The target is a bacterial GrpB domain, a predicted nucleotidyltransferase of the UPF0157 family.

Target sequence: MNVNVVTYSSEWKIWFKNLSCNLSDALRDVSCRIEHVGSTSVEGLDSKPIIDIDIILEDFDGFEPAKKTLEGIGYCHRGNLGLEGREMFEISNPIHPHNLYVCDPHALAVKNHLVFREHLRSHPGIAKKYARLKHELAEKYPHDVDTYCEAKTEFISSILSQCDFSLTEIYAIKKANKVE

Starting minibinder: QSLLDMALELVMKIMSRMVRIEMSGGKGPQAAADAAQNAKDIERFKSALDAMSPQEREYLLNILAGIR

Every structure and binding outcome here is a computed prediction, with no experimental measurement behind it.

Problem: How does E9T, in the binder's first helix, compare with the starting design?

Solution: It is predicted to be neutral, so the start remains the incumbent, the best design so far. Threonine lies against target K129 as glutamate does, suggesting that this contact needs no negative charge.

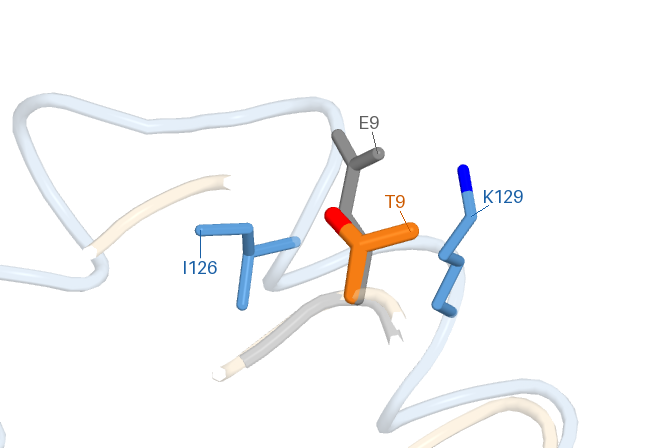
E9T beside target I126 and K129, with the old side chain gray, the new one orange and target residues blue. In every panel, a dashed line is a polar contact in that particular model; the description keeps to bonds found in a majority of the models.

Problem: What does M15Q, also in helix 1, do to binding?

Solution: Computed binding goes down, and M15 stays. Methionine nestles among target L133, K152, F155 and I156. Glutamine hydrogen-bonds to the K152 backbone but loses I156, and its polar amide probably suits this largely hydrophobic patch poorly.

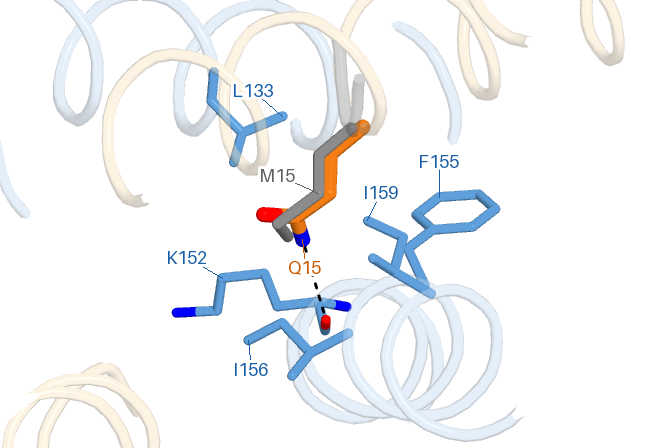
M15Q among target L133, K152, F155 and I156.

Problem: E22D shortens an acidic side chain in helix 1. What follows?

Solution: Predicted binding is about the same, and the incumbent stands. Aspartate still touches target K140 but gives up the salt bridge to it and the contact with target F155, so both appear dispensable.

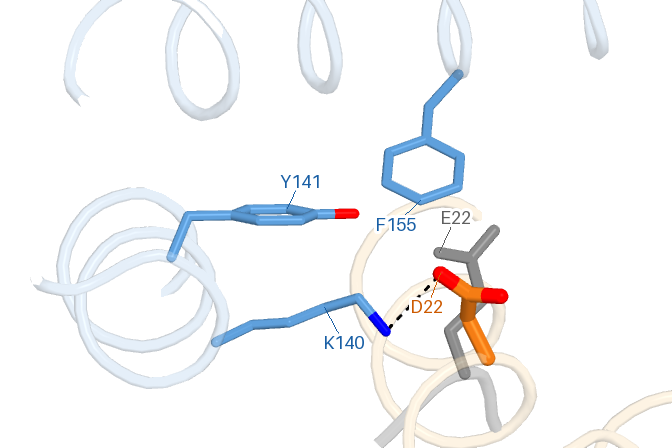
E22D near target K140, Y141 and F155.

Problem: How does the helix 3 variant L64V fare?

Solution: The edit is predicted to diminish binding and is dropped. Valine keeps leucine's contact with target I156, but the backbone hydrogen bond to target N177 disappears, as does binder R57's packing against target F165. A shorter, beta-branched residue may seat this helix less well.

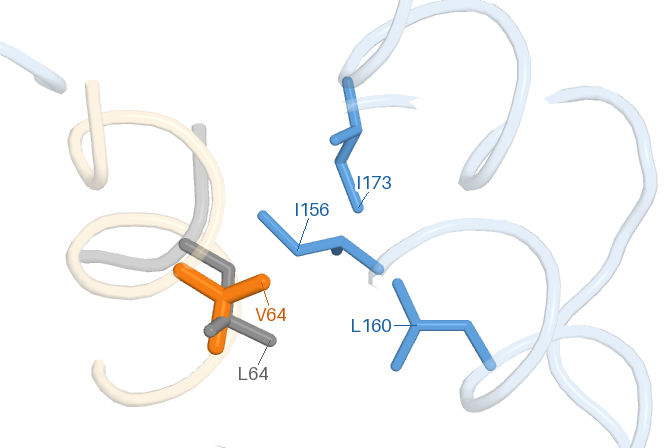
L64V with target I156, L160 and I173.

Problem: What happens when S16V and E22F in helix 1 accompany A65E in helix 3?

Solution: Predicted binding is far weaker, and the variant is discarded. In the incumbent, S16 hydrogen-bonds to target E136, E22 pairs with target K140, and A65 rests against target N112. The variant cannot be placed reliably on the target, so its contacts are unknown, and no single edit can be blamed.

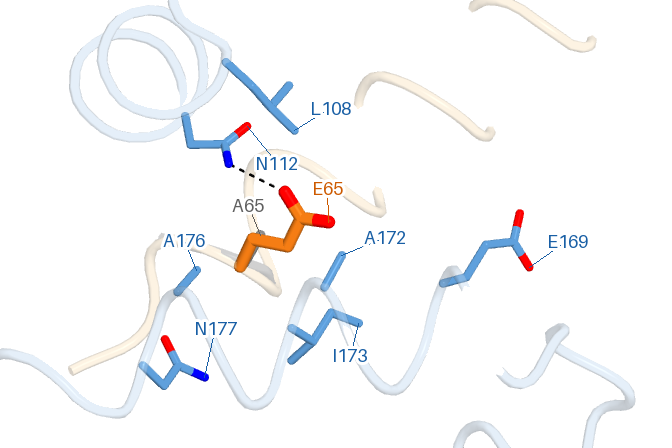
A65E near target L108, N112, I173 and N177.

Problem: K13D reverses a charge in helix 1. What is the effect?

Solution: Computed binding goes up, making this variant the incumbent. Lysine has no stable partner, whereas aspartate lies against target K129 and forms a salt bridge with it. Binder R20 also gains a salt bridge to target E136. Better charge matching is the likely explanation.

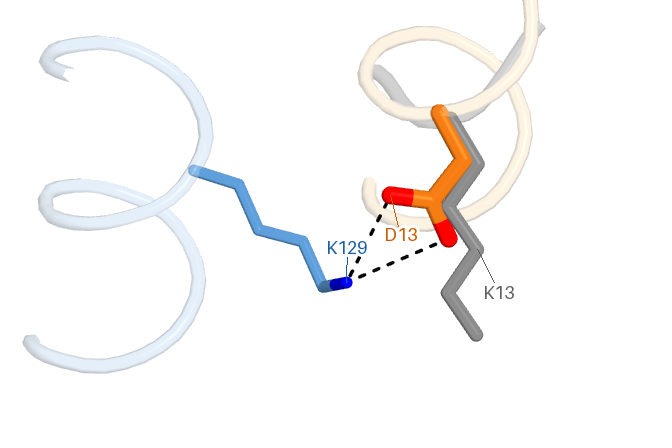
K13D beside target K129.

Problem: How does M15D, an acid further along the same helix, fare?

Solution: It is predicted to be deleterious and is not kept. Aspartate retains target L133 and F155 but loses K152 and I156, while binder M18 parts from target I159. Together with M15Q, this suggests that the position needs a hydrophobic side chain.

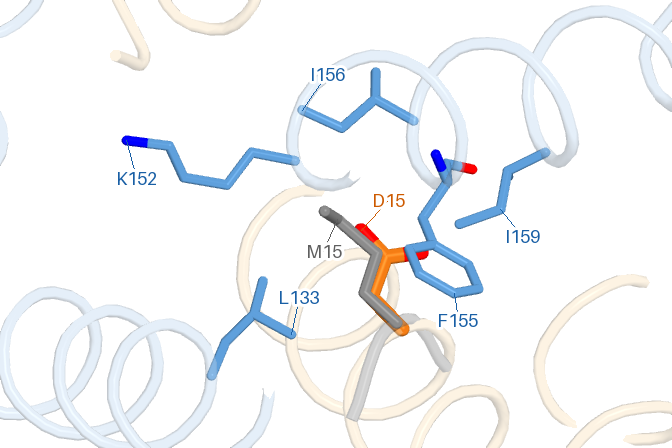
M15D among target L133, K152, F155 and I156.

Problem: What does I67M do in the binder's C-terminal loop?

Solution: The edit is predicted to boost binding and joins K13D in the incumbent. Methionine keeps target F116 and Y130, loses I156, and gains a backbone hydrogen bond to target N177. Its flexible, unbranched chain may let the loop settle better. Helix 1 contacts shift too: binder M12 gains target I126 and L133, while binder R20 loses its salt bridge.

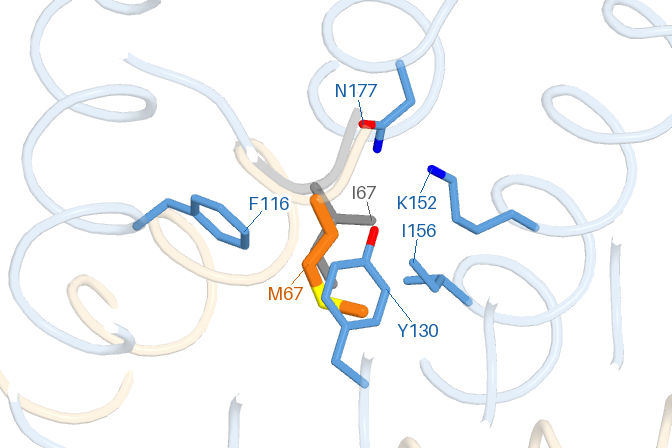
I67M with target F116, Y130, I156 and N177.

Problem: How does binding respond to S16D in helix 1?

Solution: Predicted binding is weaker, so serine stays. Its hydrogen bond to target E136 gives way to two neighbouring negative charges, which probably repel each other.

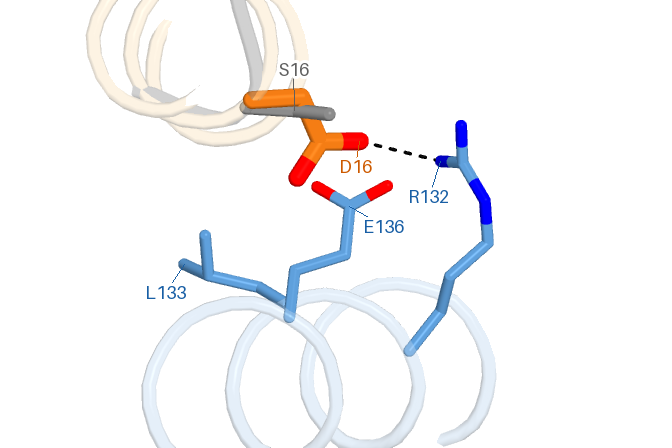
S16D near target R132, L133 and E136.

Problem: I42L exchanges isomers in helix 2. What results?

Solution: Computed binding holds level, leaving the incumbent in place. Isoleucine touches target I159 and Q162, while leucine reaches only Q162. The lost contact seems to matter little.

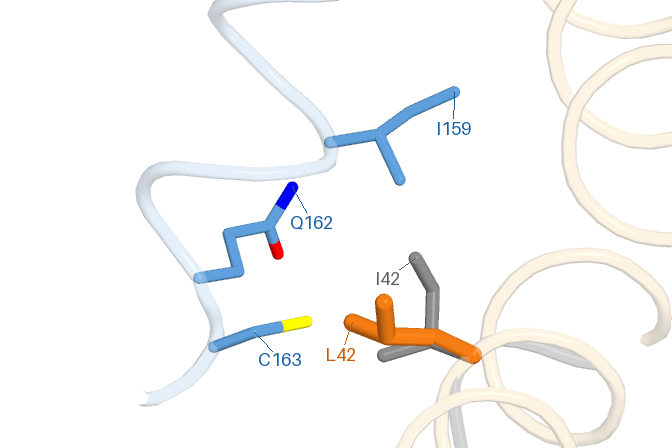
I42L beside target I159, Q162 and C163.

Problem: What comes of F45L, also in helix 2?

Solution: This edit is predicted to be neutral and is not adopted. Phenylalanine spans target I159, L160 and C163, and leucine keeps only C163. Binder V11 picks up target I159, which may compensate.

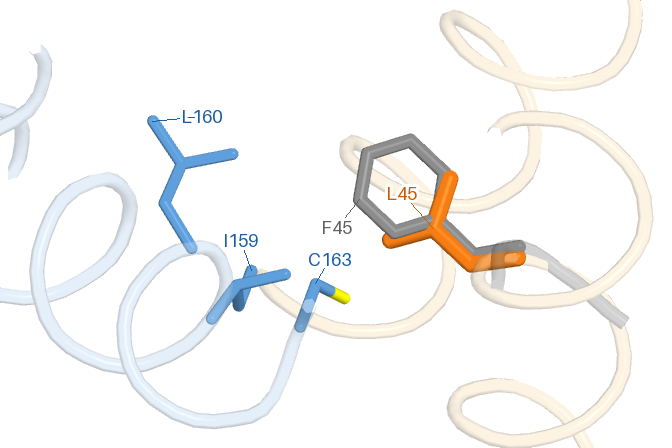
F45L with target I159, L160 and C163.

Problem: How does a variant combining V19N in helix 1 with N62W and I63T in helix 3 fare?

Solution: Computed binding goes down, and none of the edits is kept. N19 retains valine's contacts with target L137 and F155 and hydrogen-bonds to the backbone of target E136. W62 meets target K111 and V115, as asparagine does. T63 only grazes target V115 and H119, where isoleucine sits snugly. Making two hydrophobic positions polar may be the cost, but the edits are not tested separately.

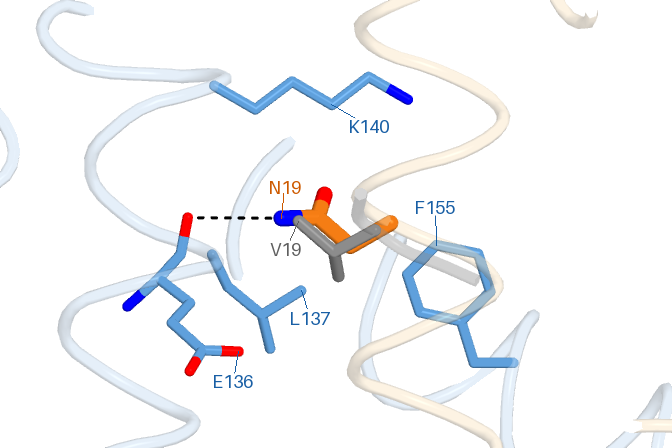
V19N among target E136, L137, K140 and F155.

Problem: What happens when I42L and F45L are combined with L60F in helix 3?

Solution: Predicted binding is essentially unchanged, and the incumbent stays. L60 has no consistent target contact, while F60 reaches target L160 and F165. L42 and L45 shed the same contacts as they do singly, so gains and losses may cancel, or may all be small.

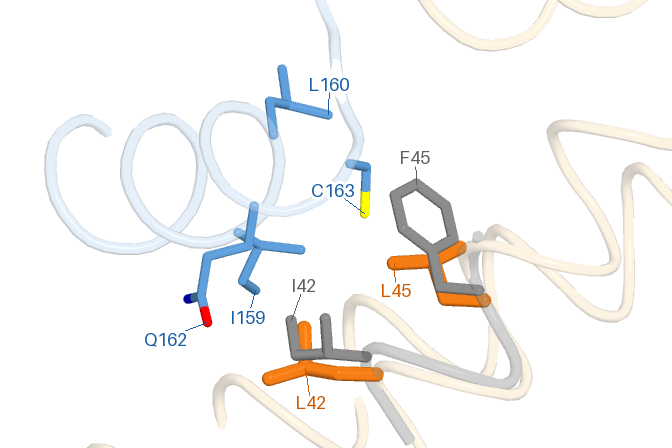
F45L and I42L beside target I159, L160, Q162 and C163.

Problem: What does L60F do alone?

Solution: It is predicted to be neutral and is set aside. Here the ring merely brushes target F165, apparently adding little over leucine.

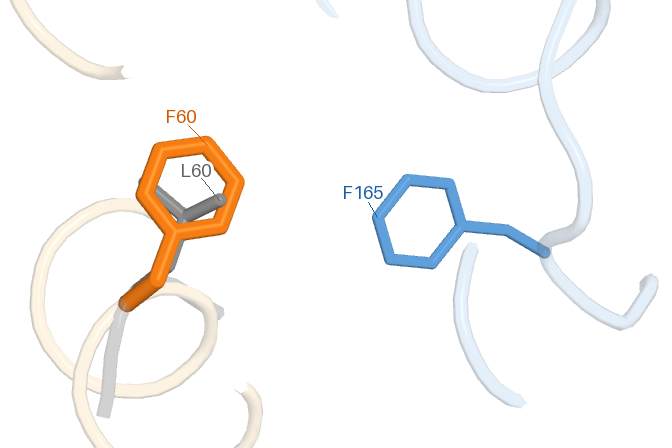
L60F near target F165.

Problem: How does L4V in helix 1 fare together with I42L and L60F?

Solution: The combination is predicted to be beneficial and becomes the incumbent. The edited side chains do not explain why: V4 loosens leucine's contact with target H119, L42 loses target I159, and F60 hardly reaches target F165. Elsewhere, binder Y59 gains a hydrogen bond to target H119, which may help. I42L and L60F are each predicted to be neutral alone, but L4V is never isolated, so the credit belongs to the set.

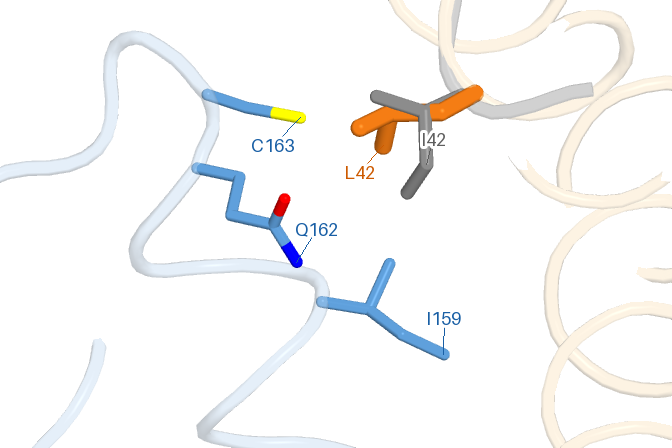
I42L with target I159, Q162 and C163.

The best design overall carries L4V, K13D, I42L, L60F and I67M, and its predicted binding is far stronger than that of the start.

Final sequence: QSLVDMALELVMDIMSRMVRIEMSGGKGPQAAADAAQNAKDLERFKSALDAMSPQEREYFLNILAGMR

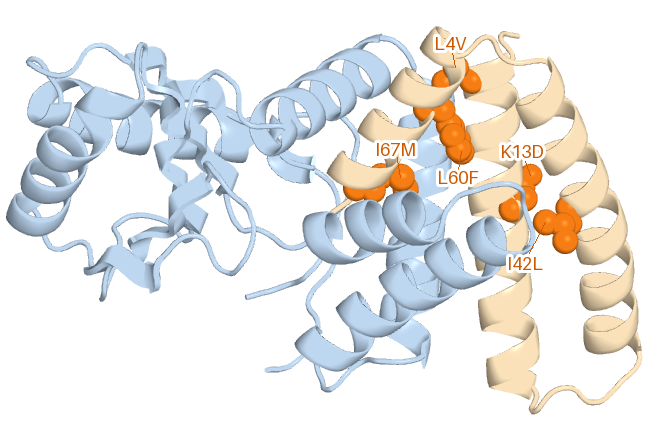
The whole final complex, with the target pale blue, the binder pale orange and side chains that differ from the start as orange spheres.

The predictions favor a binder whose first helix lays hydrophobic side chains, notably M12, M15, M18 and V19, across target L133, L137, F155 and I159. Binder F45, L49, L61, I63 and L64 extend the nonpolar surface, with leucine preferred to valine at 64. In the terminal loop, methionine is favored over isoleucine at 67, against target F116 and Y130, with backbone hydrogen bonds to target N177. Among polar positions, the models favor aspartate at binder position 13, facing target K129 and R132, and a small hydrogen-bond donor at 16, facing target E136.

Binder positions 9, 22, 42, 45 and 60 tolerate the single edits tried. The predictions argue against polar residues at 15, an acid at 16, and the combinations S16V/E22F/A65E and V19N/N62W/I63T.